# A helical minibinder against a Streptomyces Rieske domain-containing protein

This site on a Rieske domain-containing protein from Streptomyces posed a mixed chemical problem: a binder had to cover aromatic side chains on the target's strands while accommodating the acidic and basic groups around them.

Target sequence: MTHPVDSAVAPSAQVPSVTLKLDDIPERTPHPVTIGRRALLLFRYGDWVYATAARCTHQGVELADGELSGSLLRCPWHGVKFDIRTGARVNQPNCRDLRTFRTEVEDDQVTVYDQAISAPKGATS

Starting binder, 63 residues: MNYAEMTDAEFSDMLQRATETYSGRELLAIPEAMGLDPAELSERNRDYYEQFVRIIRRRLRRA

Folding the sequences together gives this model.
């Protein structure tokens, strides 16, 4: 038996994740990735990588074709804007914030976790 | 500089701009100069801060 991996007591290692090379992520351009069946977008700003849900919270429109201006991603259908660093909705009070996901950039690699980060409180009320 | 009054977006933007402006050695001094205490940061800002530290470490390794 050549499968010695046991899953007992592996800290945080059980959160689904994907690892990519930082250099494979284009600057300031929505970059689709998946973790299992969860579709995400990555956004690279130099040494920084942010991760969001791939679909707009309003009607599930794909955000990969959205226009990115600074940190604001504009949904192509309704023009809803989200700050991709915090997920905060900027210009549509009745939409939920966009979910953002934890990333770690280390040694020229990015690990993206299927672990949502809490939205800023004021952005959803 | 009073980071305690910054929104999460302002804090994230500050760290990102710093990494775009300064070298790894210059960045190394910023946390102490600002008196940053990770225990006082929100969970989101602590994640940004930890990533900031990793960026510094990587740049010093490449210098």
């Amino acid at each position: 038996m050549t499968h010695p991996v046991d899953s007992a007591v592996a800290p945080s290692a059980q959160v689904p994740s994907v690892t990519l090379k930082l250099d494979d992520i284009p600057e300031r351009t929505p970059h689709p990735v998946t973790i299992g069946r969860r579709a995400l977008l990555l956004f690279r700003y130099g040494d920084w990588v942010y991760a969001t849900a791939a679909r707009c919270t309003h009607q599930g429109v794909e955000l990969a074709d959205g226009e990115l201006s600074g940190s604001l991603l504009r949904c192509p259908w309704h023009g809803v804007k989200f700050d991709i660093r915090t997920g905060a909705r900027v210009n549509q009070p009745n939409c939920r914030d966009l979910r953002t996901f934890r990333t770690e950039v280390e040694d020229d690699q990015v690990t993206v976790y299927d672990q949502a980060i809490s939205a800023p409180k004021g952005a959803t009320s | 500089m009073n980071y305690a009054e910054m929104t999460d977006a302002e804090f994230s933007d500050m760290l990102q701009r710093a990494t775009e402006t300064y070298s790894g050695r210059e960045l190394l001094a910023i946390p102490e100069a600002m008196g940053l205490d990770p225990a006082e940061l929100s969970e989101r800002n602590r994640d940004y801060y930890e990533q900031f530290v990793r960026i510094i470490r990587r740049r010093l390794r490449r210098a």

The binder's first and third helices lay across target Trp48 and Tyr50, between target Arg85 and an acidic region including Asp47, Glu104 and Asp107. Nothing was tested experimentally: all structures and binding outcomes came from a model. Each candidate was compared with the parent sequence, the best design up to that point. Substitutions always refer to the binder.

1. The first candidate combined p.Ser12Asn and p.Arg54Lys. Ser12 grazed target Tyr50 and Arg85, while Arg54 formed salt bridges with target Glu104 and Glu106. The pair was predicted to impair binding severely, and no reliable pose emerged. Lysine kept the charge but may have lacked arginine's reach, although Asn12 could equally have been responsible.

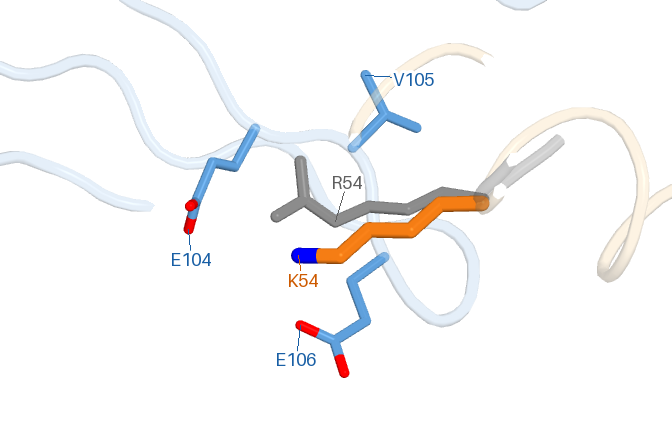
The p.Arg54Lys site with target Glu104, Val105 and Glu106, showing the old side chain in gray, the new in orange and target residues in blue. Throughout, dashed lines are the polar contacts of just the one model drawn; the text goes by what most predictions agree on, which may be fewer bonds.

2. Next, p.Arg54Ala and p.Arg58Glu replaced the arginines paired with target Glu104 and Glu106, and with target Asp47, respectively. The modelled interface deteriorated sharply, leaving the binder's position uncertain. Removing one positive charge and reversing another probably suited this acidic region poorly.

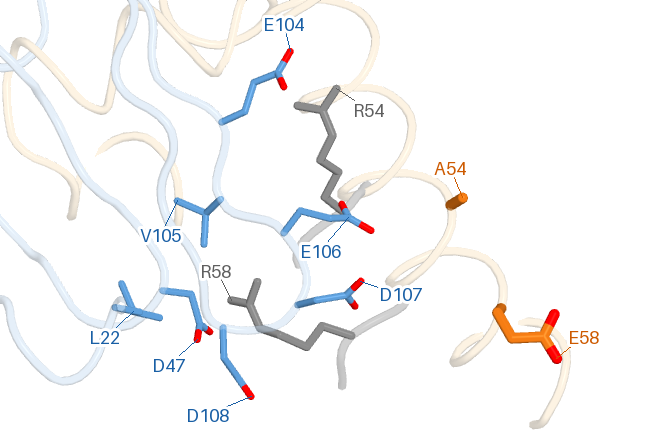
The p.Arg54Ala and p.Arg58Glu sites, overlaid on the parent pose, with target Asp47, Glu104 and Glu106.

3. In p.Gln51Ser with p.Arg58His, the glutamine had packed against target Trp48 and Val105 and hydrogen-bonded to the latter's backbone; the arginine had paired with target Asp47. The combination was computed to be highly unfavorable, with no dependable pose. Short serine and mostly neutral histidine could each have failed to sustain those contacts.

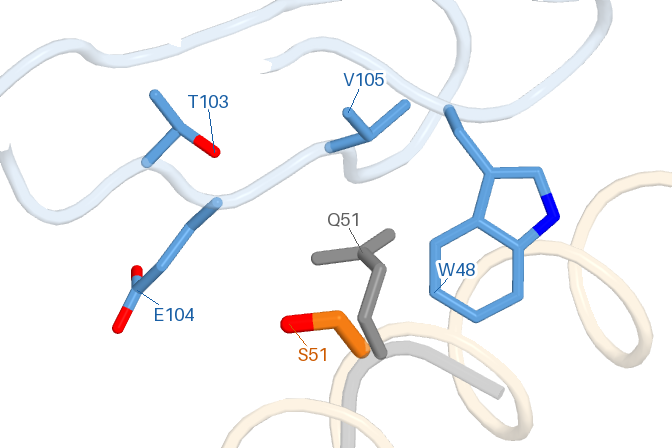
The p.Gln51Ser site, overlaid on the parent pose, with target Trp48 and Val105.

4. The substitutions p.Ala9Lys and p.Glu20Gln altered peripheral residues: Ala9 brushed target Asp83, Arg85 and Thr86, and Glu20 brushed target Arg28. Predicted binding was greatly impaired, and the binder could not be placed confidently. Such light contacts explained little, though both changes added net positive charge near target arginines.

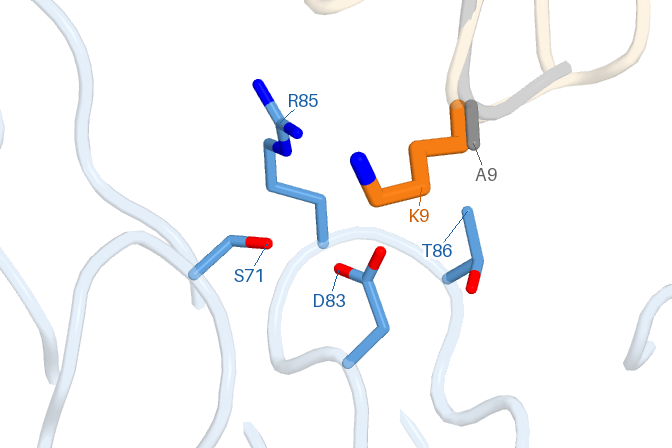
The p.Ala9Lys site, overlaid on the parent pose, with target Asp83, Arg85 and Thr86.

5. With p.Tyr48Phe, a ring resting on target Tyr50 lost the hydroxyl that hydrogen-bonded to the target Arg85 backbone. This was predicted to improve binding, and the candidate became the parent sequence. Phe48 packed against target Tyr50, Arg85 and Thr86, suggesting that a snug nonpolar fit was worth more than the hydrogen bond.

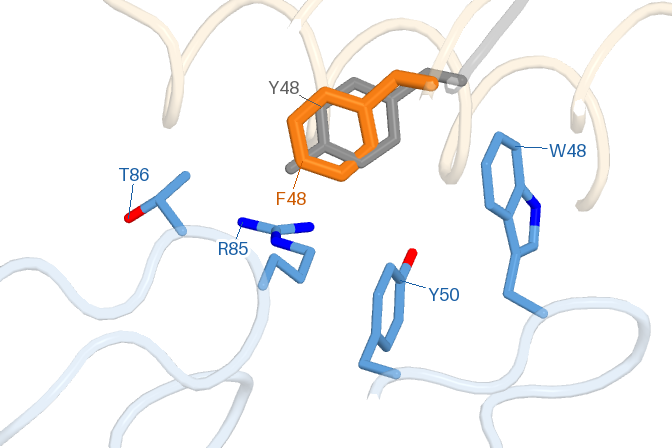
The p.Tyr48Phe site with target Trp48, Tyr50, Arg85 and Thr86.

6. The substitution p.Glu43Lys reversed the charge of a residue that formed a salt bridge with target Arg102 and a hydrogen bond with target Ser118. It was computed to be strongly unfavorable, and no credible pose remained. Repulsion from Arg102 was a plausible cause.

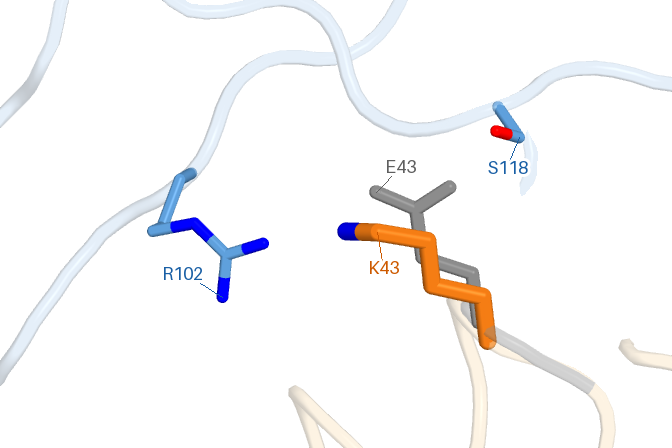
The p.Glu43Lys site, overlaid on the parent pose, with target Arg102 and Ser118.

7. In the second helix, p.Pro31Leu changed a residue with no steady target contact. The modelled interface improved, and the substitution was retained. Leu31 also stayed clear of the target, but binder Gln16 took over from Ser12 in hydrogen-bonding to target Arg85, and binder Gln51 gained packing against target Val105. The effect was presumably indirect, perhaps because leucine suited the helix better.

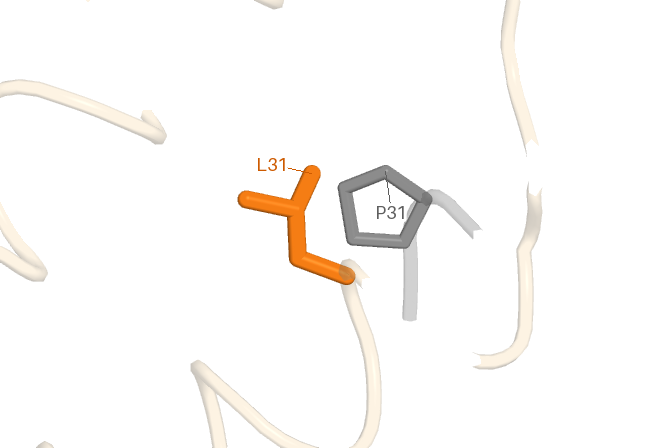
The p.Pro31Leu site, with no target residue near enough to draw.

8. The substitution p.Phe48Ala removed the ring lying against target Tyr50 and Arg85. A large impairment of binding was predicted, without a trustworthy pose. A methyl group probably left too much of that space empty.

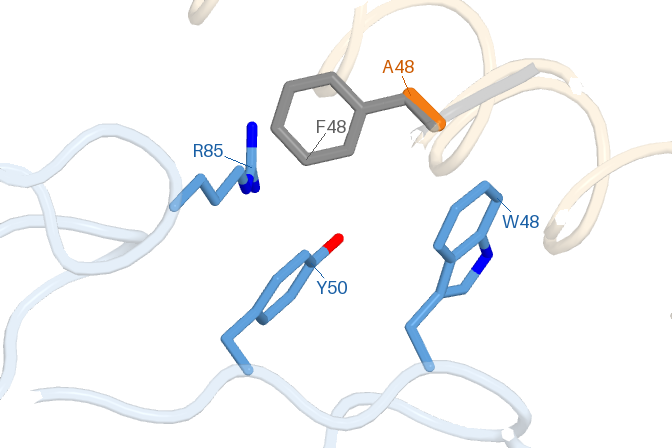
The p.Phe48Ala site, overlaid on the parent pose, with target Trp48, Tyr50 and Arg85.

9. Another candidate joined p.Leu15Phe, at a contact with target Trp48, to p.Phe48Tyr, at the contact with target Tyr50 and Arg85. The pair was computed to be unfavorable. Phe15 still met Trp48, but Tyr48 traded its packing for a hydrogen bond to the Arg85 backbone, and binder Gln16 lost its bond to Arg85. This agreed with the earlier preference for phenylalanine at 48, leaving the contribution of Phe15 unresolved.

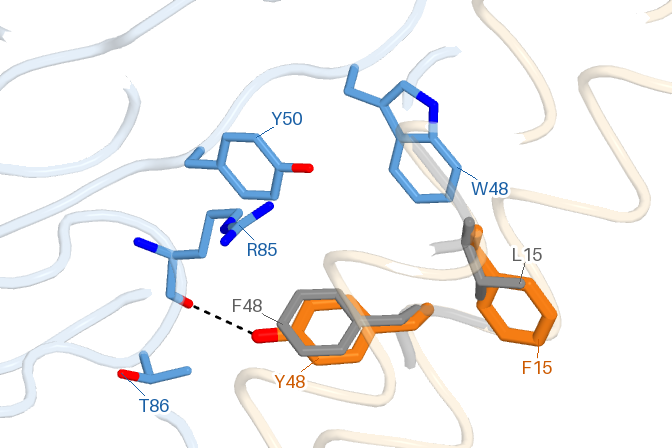
The p.Phe48Tyr and p.Leu15Phe sites with target Trp48, Tyr50 and Arg85.

10. Aromatic rings came in through p.Glu43Phe and p.Arg54Tyr. In this parent sequence, Glu43 only skimmed target Ser118, and Arg54 lay against target Glu104. The modelled interface deteriorated markedly. Phe43 packed on target Ile117 and Ser118, and Tyr54 on target Val105 and Glu106, but binder Gln16 and Arg44 lost hydrogen bonds to target Arg85 and Thr100, respectively. The new packing apparently could not compensate for lost polar interactions.

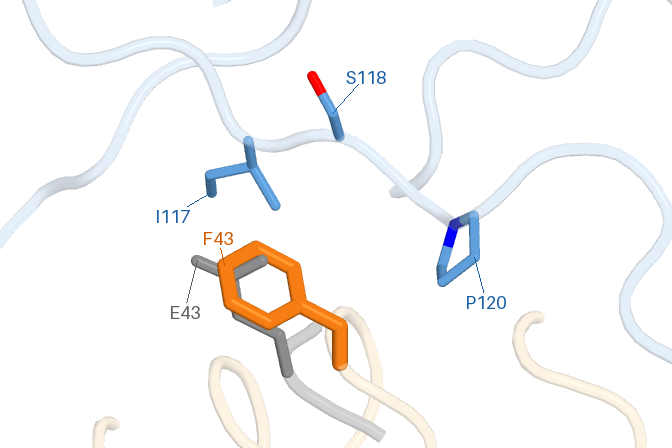
The p.Glu43Phe site with target Ile117, Ser118 and Pro120.

11. On its own, p.Arg58Ser removed salt bridges to target Asp47 and Asp108. Binding was predicted to be heavily impaired, and the pose became indeterminate. This isolated the importance of Arg58, whose length and charge were probably needed to reach the aspartates.

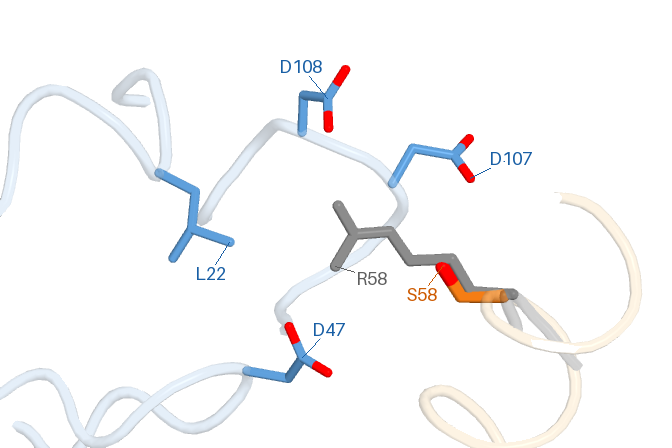
The p.Arg58Ser site, overlaid on the parent pose, with target Asp47, Asp107 and Asp108.

12. Together, p.Glu20Ala and p.Glu43Gln neutralized Glu20, by then paired with target Arg28, and Glu43, at the edge of target Ser118. The computed effect was unfavorable. Neither new residue held a steady contact, and binder Gln16 lost its hydrogen bond to target Arg85. The missing Arg28 salt bridge offered one likely explanation.

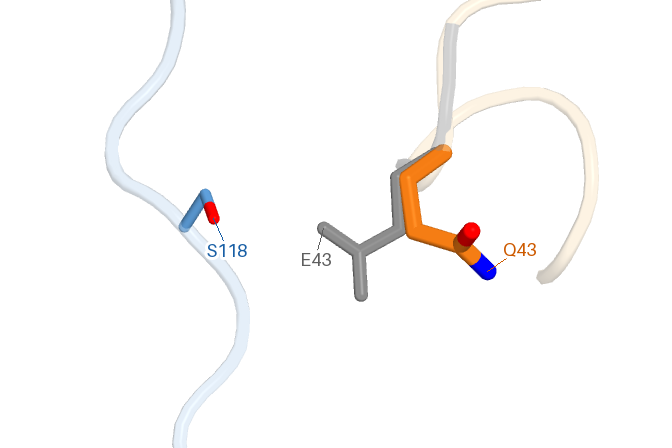
The p.Glu43Gln site with target Ser118.

13. The substitution p.Phe48Thr put a small, branched residue where the ring had met target Tyr50 and Arg85. The modelled interface deteriorated drastically and had no well-defined pose. Like alanine, threonine seemed too small to stand in for the ring.

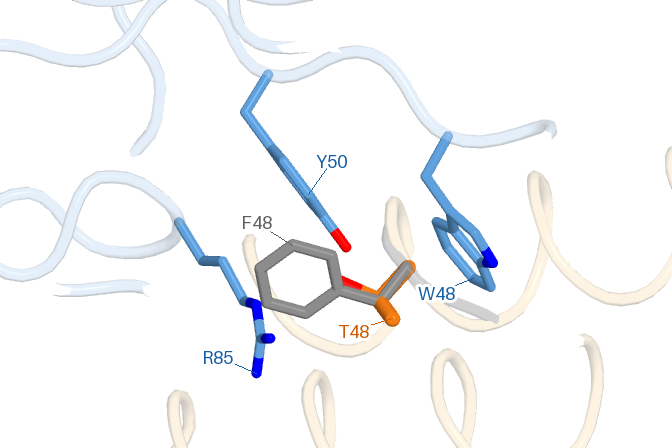
The p.Phe48Thr site, overlaid on the parent pose, with target Trp48, Tyr50 and Arg85.

14. The pair p.Ser12Val and p.Asp47Tyr replaced residues touching target Arg85 and Ile117, respectively. It was computed to be favorable, and both substitutions entered the parent sequence. Val12 packed on target Tyr50 and Arg85; binder Tyr47 packed on target Arg102 and Ile117 and hydrogen-bonded to target Thr103. Binder Arg54 regained salt bridges with target Glu104 and Glu106, while Phe48 lost its Tyr50 and Arg85 packing and Gln51 its bond to the target Val105 backbone. Broader surface coverage probably outweighed those losses, though neither substitution could be credited alone.

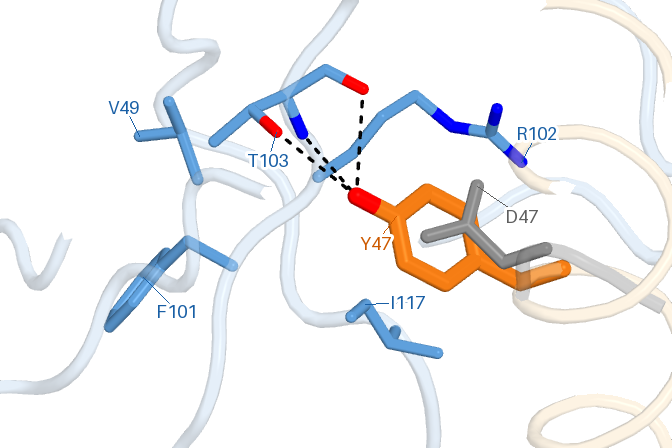
The p.Asp47Tyr site with target Arg102, Thr103 and Ile117.

15. Near the amino terminus, p.Met1Pro changed a loop residue with no lasting target contact, and p.Asp8Asn one that grazed target Thr86. Binding was predicted to improve, and both were carried forward. Pro1 remained uninvolved, Asn8 packed against Thr86, and binder Gln51 gained a hydrogen bond to the target Thr103 backbone. A neutral amide may have settled against Thr86 more readily, but the two effects were not separated.

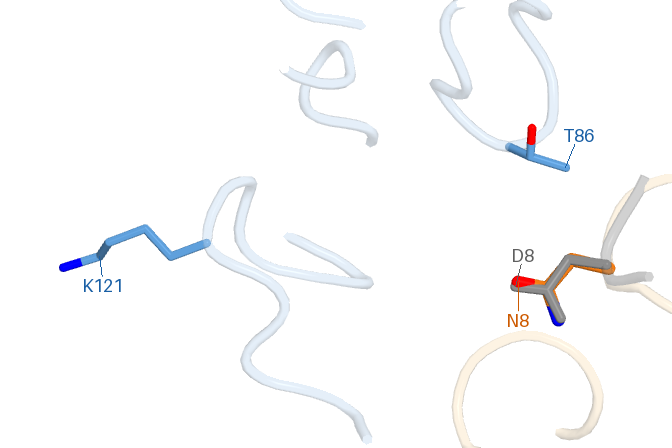
The p.Asp8Asn site with target Thr86 and Lys121.

16. The substitutions p.Glu20Trp and p.Phe48Gln replaced the partner of target Arg28 and the ring now resting on target Thr86. They were computed to be very unfavorable. Trp20 merely brushed target Arg28 and Tyr45, and Gln48 scarcely reached target Trp48, Tyr50 and Arg85. Binder Arg44 gained a bond to the target Ser118 backbone but lost packing on Thr86, and binder Gln16 left target Tyr45. Giving up a salt bridge and aromatic packing for glancing contacts probably accounted for the result.

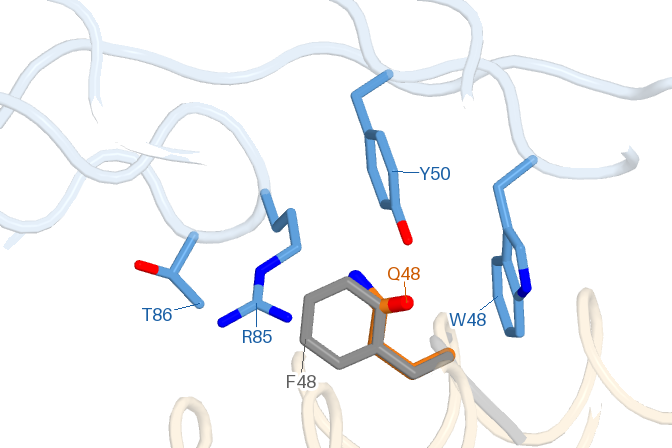
The p.Phe48Gln site with target Trp48, Tyr50, Arg85 and Thr86.

The best design was candidate 15, carrying p.Met1Pro, p.Asp8Asn, p.Ser12Val, p.Pro31Leu, p.Asp47Tyr and p.Tyr48Phe. Its interface was modelled confidently, and its predicted binding was far better than that of the starting design.

Final sequence: PNYAEMTNAEFVDMLQRATETYSGRELLAILEAMGLDPAELSERNRYFYEQFVRIIRRRLRRA

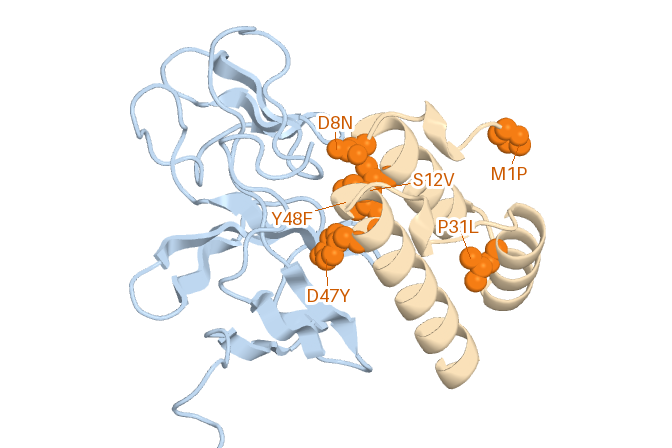
The final complex, with the target in pale blue, the binder in pale orange and side chains differing from the start as orange spheres.

The predictions favored a well-packed center with complementary charges around it. Binder Leu15, Gln16, Thr19, Gln51, Phe52 and Ile55 covered target Trp48, and Arg44 engaged target Thr86, Thr100 and Ile117, although none was varied alone. Position 48 favored phenylalanine over tyrosine, and strongly over small residues. Valine at 12 and tyrosine at 47, introduced together, extended the packing, while leucine was preferred to proline at 31, away from the target.

Binder arginines at 54, 58, 59 and 61 matched the target's acidic region, with the clearest evidence for Arg58. Binder Asp13 and Glu20 complemented target Arg85 and Arg28. The predictions argued against shrinking residue 48, placing lysine at 43, or giving up the arginine at 58 and, less certainly, the charged residues at 20 and 54.